The target was a PRC-barrel domain-containing protein from Streptosporangiaceae.

Target sequence: MLPGRVLDVSALIDIAVAKTEYSRSIAAMCLFRGGGICIPATGLAAVLSISPISTQVELFELVTTPGVKIDDFTHGKVGEIAEILDGSRDITAGHVVWCARSTKWPILTDRGGELVQYDQHITIDPLP

Starting nanobody (VHH) binder, numbered sequentially along the chain: QVQLVESGGGLVQAGGSLRLSCAASGRTSSINQMGWFRQAPGKERDIVAAITLRIGWTYYADSVKGRFTISRDNAKNTVYLQMNSLKPEDTAVYYCNAVEYVNGDNPYYESWGQGTQVTVSS

In silico complex, binder last:
Amino acid sequence: MLPGRVLDVSALIDIAVAKTEYSRSIAAMCLFRGGGICIPATGLAAVLSISPISTQVELFELVTTPGVKIDDFTHGKVGEIAEILDGSRDITAGHVVWCARSTKWPILTDRGGELVQYDQHITIDPLP
Amino acid sequence: QVQLVESGGGLVQAGGSLRLSCAASGRTSSINQMGWFRQAPGKERDIVAAITLRIGWTYYADSVKGRFTISRDNAKNTVYLQMNSLKPEDTAVYYCNAVEYVNGDNPYYESWGQGTQVTVSS
Repeated sequence: MLPGRVLDVSALIDIAVAKTEYSRSIAAMCLFRGGGICIPATGLAAVLSISPISTQVELFELVTTPGVKIDDFTHGKVGEIAEILDGSRDITAGHVVWCARSTKWPILTDRGGELVQYDQHITIDPLP
Repeated sequence: QVQLVESGGGLVQAGGSLRLSCAASGRTSSINQMGWFRQAPGKERDIVAAITLRIGWTYYADSVKGRFTISRDNAKNTVYLQMNSLKPEDTAVYYCNAVEYVNGDNPYYESWGQGTQVTVSS
């Protein structure tokens, strides 16, 4: 069973608008091999807030797919995410890094260089 | 229980084409993804291609990208693998695989077909 992926905001956009075929291809592999997909709720909200209806429909199709899990931003995670952030206000980065720690899955993202500054032990799957 | 039946294998010369089919029967409503693996003699079974049945997203191994195309017919519970520009290294037993997710988390189940031989001569 191959590892799943944690989807950062850039991967959600790539999936929803098919800007490349990479994110959809990786998602299909993860769902086929049983690894699964983790979507931080904060990143999902951020993408939905700037997305036209057609993009929102594609994101809805993704999140209702079996094997895809939305990771909620619960009070139980707040302390850990605050420690990850260490003064940064970038909540979506803190949450996606937290998800990568929890799952031990690579993060699919175009900002891997930024994310590893929060935790050098996370694994990045870079968008092309 | 899900049963998978492959067809379409055979002997073909290099540069030729074959189309594999995999028909699913039984309790098919819980199948979320289907795909193809292949196993050459003395080698491990490797993923070839996969498709998500509801939304149609596809994955291809690098060795087949551009030459093979996976597609689906949900009305017939069937997936296809169109194999073009075949090479001798594509010679293998090709297995259909179906993946079911129960409640999204676990347990997930997979089913395998019996395999169909593809032989590509030089």

All structures and binding effects were predicted computationally rather than measured.

## Design 1: N97W

Asn97, in the binder's CDR3 loop, rested against target Phe32. With N97W, engagement with the target was predicted to be greatly impaired, so the starting design remained the parent, the best sequence so far and the basis for the next substitution. No reliable binding pose emerged, perhaps because tryptophan left too little room for Phe32.

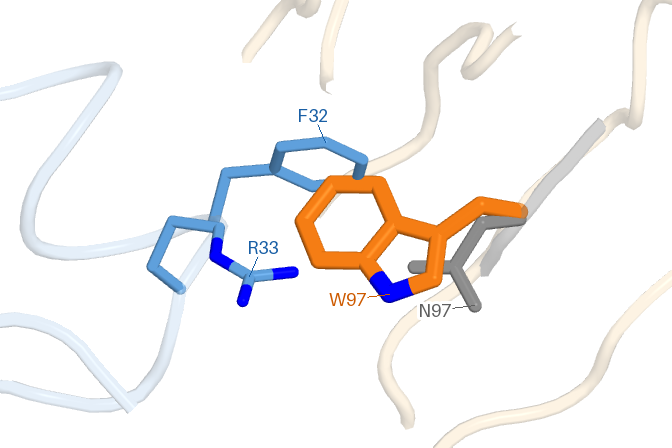
N97W laid onto the parent's pose, with the old side chain gray, the new one orange, and target Phe32 and Arg33 blue. The close-ups each come from a single predicted structure, whose polar contacts are dashed; some don't hold up in repeat predictions, and the text doesn't count them.

## Design 2: N32D and Y109E

The binder's CDR1 residue Asn32 touched target Pro66, while Tyr109 in CDR3 had no lasting contact. Once N32D and Y109E were introduced, modelled binding was far looser, and the parent was kept. The variant could not be placed confidently on the target. Added negative charge or the loss of an aromatic ring supporting CDR3 could have been responsible.

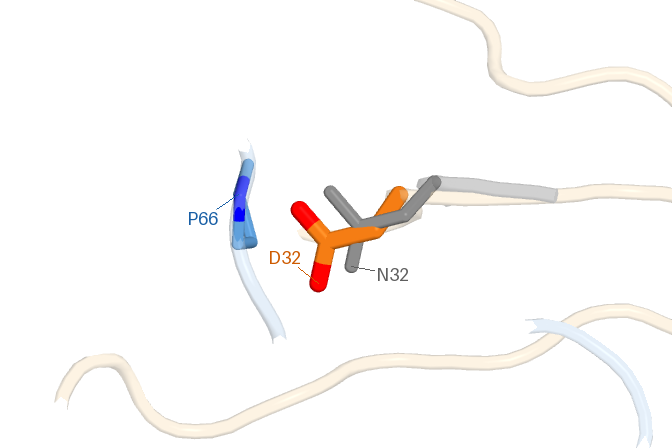
N32D with target Pro66.

## Design 3: Y101W

Tyr101 in CDR3 hydrogen-bonded to the backbone of target Leu31 and lay against Leu31, Pro66 and Gly67. Predicted affinity following Y101W turned out higher, and this design became the parent. Tryptophan kept those interactions and also reached target Gly34, Gly35 and Gly36. Glycines leave the backbone exposed, which probably suited the broader, flat indole ring.

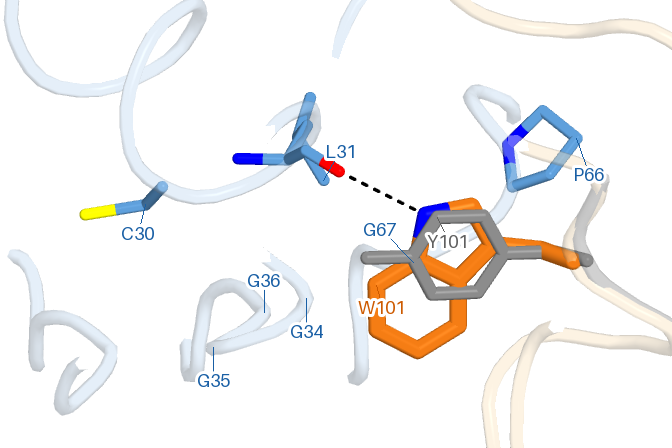
Y101W with target Cys30, Leu31, Gly34, Gly35, Gly36, Pro66 and Gly67.

## Design 4: A50W

Ala50 in CDR2 sat against target Phe32. All told, the A50W variant was expected to bind much more weakly than the parent and was dropped. It yielded no trustworthy pose. As at binder position 97, tryptophan may have filled space that the target's phenyl ring needed.

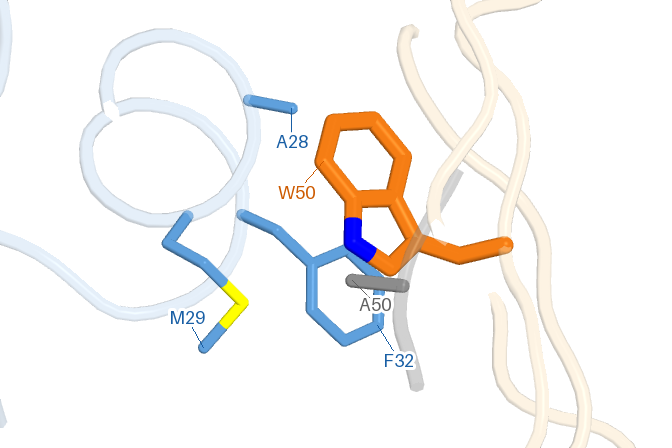
A50W with target Ala28, Met29 and Phe32.

## Design 5: I55L and Y108H

Ile55 in CDR2 only grazed target Glu61 and Thr65, while Tyr108 in CDR3 leaned on target Met1 and Gly34. The I55L/Y108H variant was a better predicted binder than the parent and replaced it. Leu55 settled against Glu61 and Thr65, whereas His108 only brushed the tyrosine's former partners. Moving the side-chain branch farther from the backbone may have improved the fit at position 55, but neither substitution was tested alone.

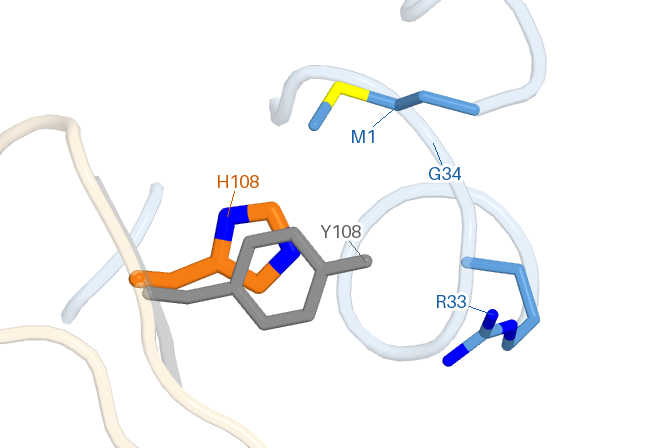
Y108H with target Met1, Arg33 and Gly34.

## Design 6: Y59I

Tyr59 in CDR2 covered Ser25 and Met29 on a target helix. When the binder took on Y59I, its computed engagement was severely impaired, so tyrosine stayed. Isoleucine kept Met29 but exchanged Ser25 for target Ala28. A shorter, branched side chain probably could not replace an aromatic face lying along the helix.

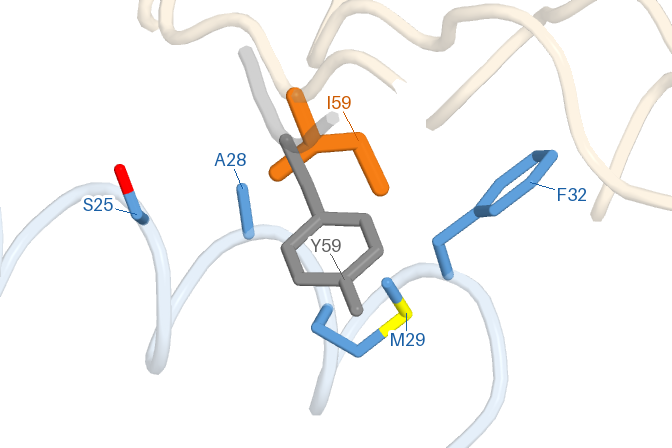
Y59I with target Ser25, Ala28, Met29 and Phe32.

## Design 7: Q33S

Gln33 in CDR1 contacted target Leu31 and Phe32. Once Q33S was made, the binder was predicted to hold the target more tightly, and the substitution was carried forward. Serine retained only Phe32, but binder Thr52 now reached Leu31. Trimming a long polar side chain may have let this hydrophobic part of the target sit more comfortably against CDR2.

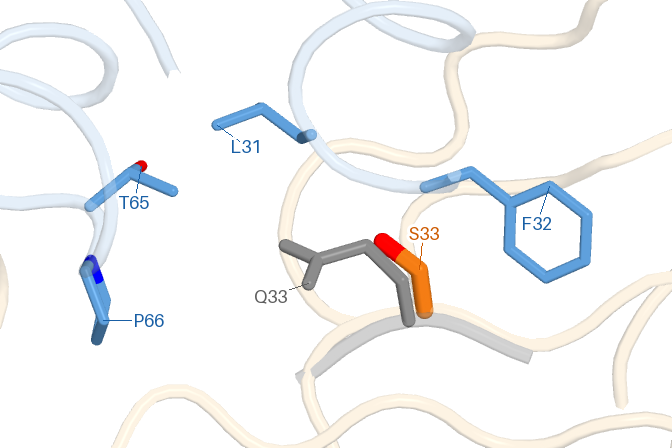
Q33S with target Leu31, Phe32, Thr65 and Pro66.

## Design 8: G104L

Gly104 in CDR3 made only glancing contact with target Gly67. Computed affinity following G104L was lower, leaving the parent in place. Leucine did pack against target Pro66, so the contacts did not explain the loss. The loop may have depended on glycine's backbone freedom.

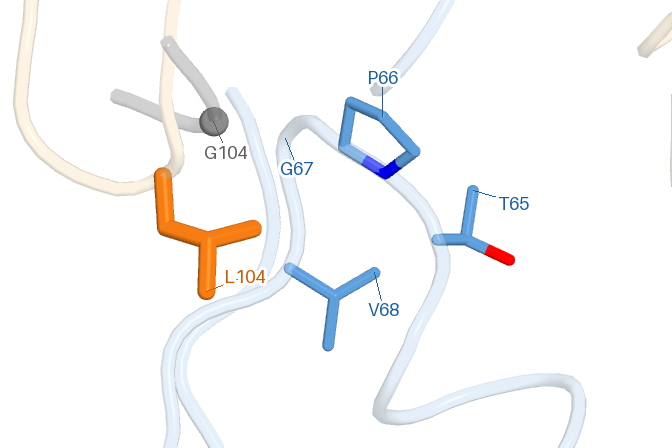
G104L with target Thr65, Pro66, Gly67 and Val68.

## Design 9: N32M and L55N

Binder Asn32 rested on target Pro66, and binder Leu55 on target Glu61 and Thr65. Overall, the N32M/L55N variant was predicted to bind more weakly and was set aside. Met32 kept the proline contact, but Asn55 merely skimmed Thr65. Binder Ser33 gained a hydrogen bond to the backbone of target Leu31, while binder Thr52 lost touch with that residue. Poorer CDR2 packing may have outweighed the new bond, although the methionine could also have contributed.

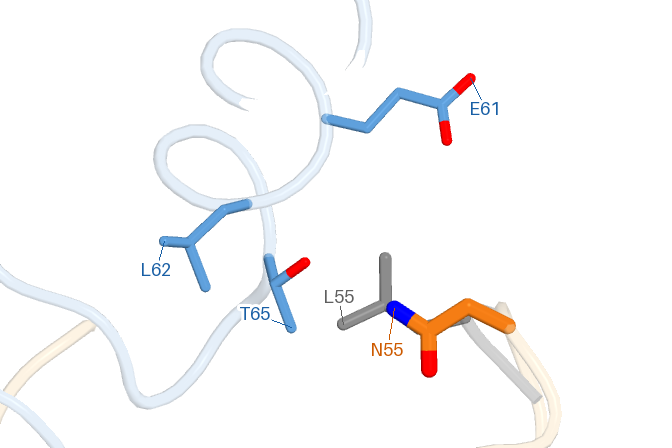
L55N with target Glu61, Leu62 and Thr65.

## Design 10: G104S and H108L

In the parent's CDR3, Gly104 grazed target Gly67, and His108 now lay against target Met1. The G104S/H108L variant was modelled as a worse binder than the parent, which was retained. Ser104 lightly touched target Gly67, Val68 and Lys69, Leu108 found no stable partner, and binder Trp101 lost target Gly35. Either substitution could have shifted the loop, and a cost for replacing glycine would agree with G104L.

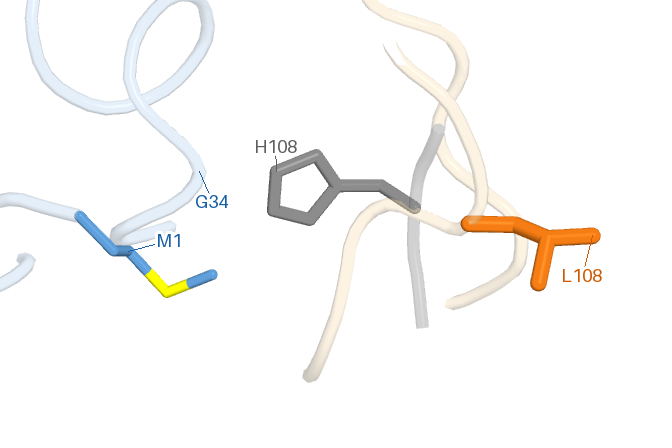
H108L with target Met1 and Gly34.

## Design 11: L55M

Leu55 in CDR2 packed against target Glu61 and Thr65. With L55M, engagement was expected to be roughly preserved, and the parent did not change. Methionine kept only Thr65, and binder Thr52 lost target Leu31. These contacts seemed dispensable when another sizeable side chain occupied position 55.

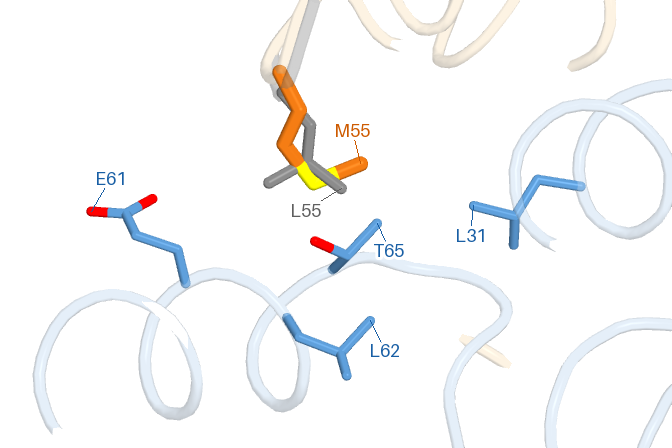
L55M with target Leu31, Glu61, Leu62 and Thr65.

## Design 12: L55H and V99I

Binder Leu55 met target Glu61 and Thr65, while Val99 in CDR3 touched target Phe32. Once L55H and V99I were in place, the binder was predicted to bind much as before, and neither was carried forward. His55 packed against Glu61 and hydrogen-bonded to Thr65, Ile99 kept Phe32, and binder Thr52 again lost target Leu31. A polar ring and an extra methyl group appeared tolerable, though opposing effects could have cancelled.

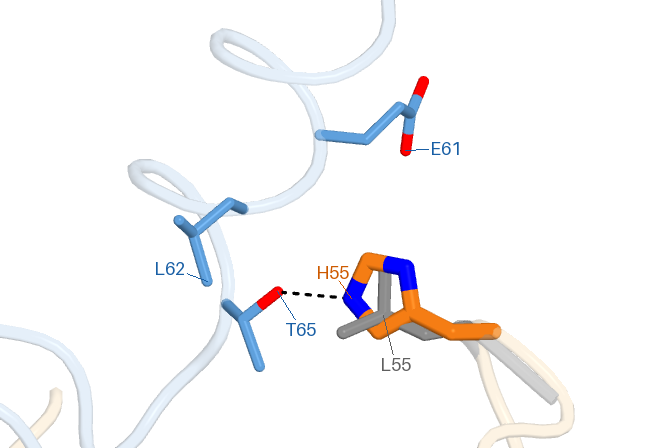
L55H with target Glu61, Leu62 and Thr65.

## Design 13: D105S

Asp105 in CDR3 formed a salt bridge with target Lys69. Predicted affinity following D105S turned out essentially unchanged, so the parent stood. Serine made no persistent contact with the target. The bridge probably contributed little, as is common when water competes for exposed charges.

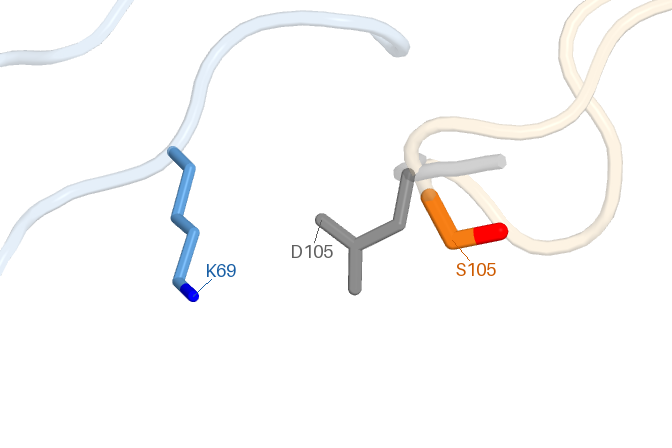
D105S with target Lys69.

## Design 14: N32D and W57F

Binder Asn32 touched target Pro66, and Trp57 in CDR2 lay against target Ile15, Arg24, Ala27 and Leu62. All told, the N32D/W57F variant was computed to bind more strongly and became the parent. Asp32 kept Pro66, while Phe57 retained all the tryptophan's partners except Leu62, which binder Leu55 picked up. The smaller ring may have let CDR2 fit the helices better, but its effect was not separated from that of N32D. The result also suggested that Y109E was the liability in design 2, although the parents differed.

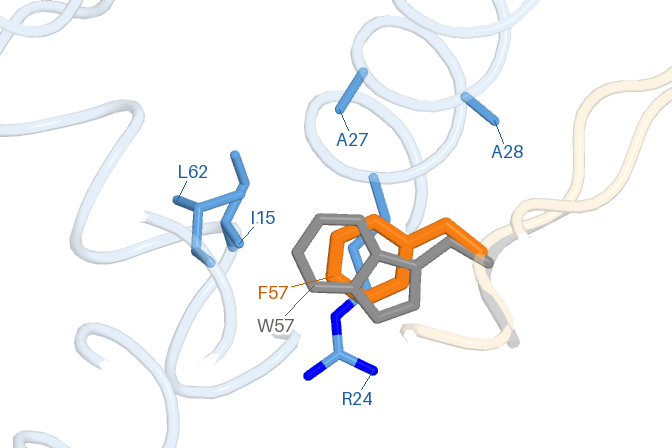
W57F with target Ile15, Arg24, Ala27, Ala28 and Leu62.

## Design 15: T52N and P107T

Thr52 in CDR2 contacted target Ala28 and Leu31, whereas Pro107 in CDR3 had no regular partner on the target. The T52N/P107T variant was predicted to be about as good a binder as the parent, which was kept. Asn52 only brushed target Leu31 and Thr65, and Thr107 remained unengaged. Binder Arg54 gained packing against Thr65, possibly offsetting the looser fit at position 52.

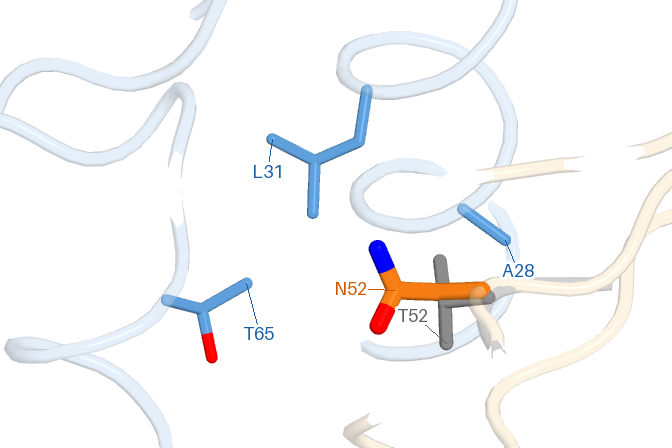
T52N with target Ala28, Leu31 and Thr65.

## What the predictions favored

Design 14 was the best overall. It carried N32D, Q33S, I55L, W57F, Y101W and Y108H, had a confidently modelled interface, and was predicted to bind far better than the starting nanobody.

Final sequence: QVQLVESGGGLVQAGGSLRLSCAASGRTSSIDSMGWFRQAPGKERDIVAAITLRLGFTYYADSVKGRFTISRDNAKNTVYLQMNSLKPEDTAVYYCNAVEWVNGDNPHYESWGQGTQVTVSS

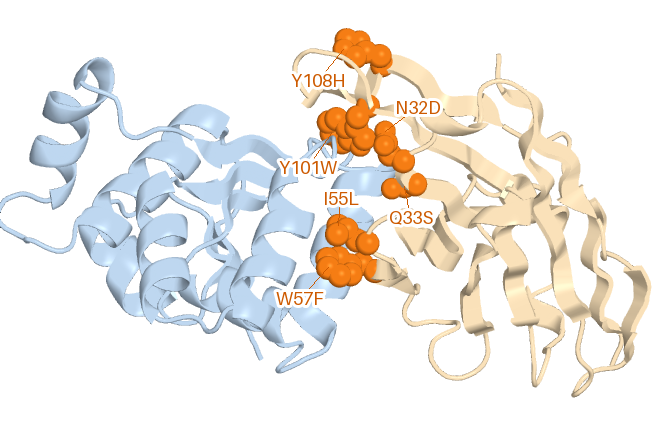
The final complex, with the target pale blue, the binder pale orange, and side chains that differ from the start as orange spheres.

The predictions favored a snug pocket for target Phe32, lined by binder Ser33, Ala50, Asn97, Val99 and the framework residues Phe37 and Ile47. Small or medium side chains suited its CDR positions. Outside the pocket, aromatic rings were favored: Trp101 against target Leu31 and the glycine-containing loops, Tyr59 on target Met29, and Phe57, introduced alongside Asp32, on target Ile15, Arg24 and Ala27.

Binder position 55 accepted leucine, methionine or, together with V99I, histidine. Charge pairs completed the modelled interface, joining binder Arg54 to target Glu61 and binder Glu110 to target Arg33. Arg54 also hydrogen-bonded to target Thr64, though neither it nor Glu110 was tested by substitution.

The predictions argued against tryptophan at binder positions 50 and 97, isoleucine in place of Tyr59, and replacing Gly104. Y109E, N32M, L55N and H108L were less certain liabilities, since each appeared only with another substitution.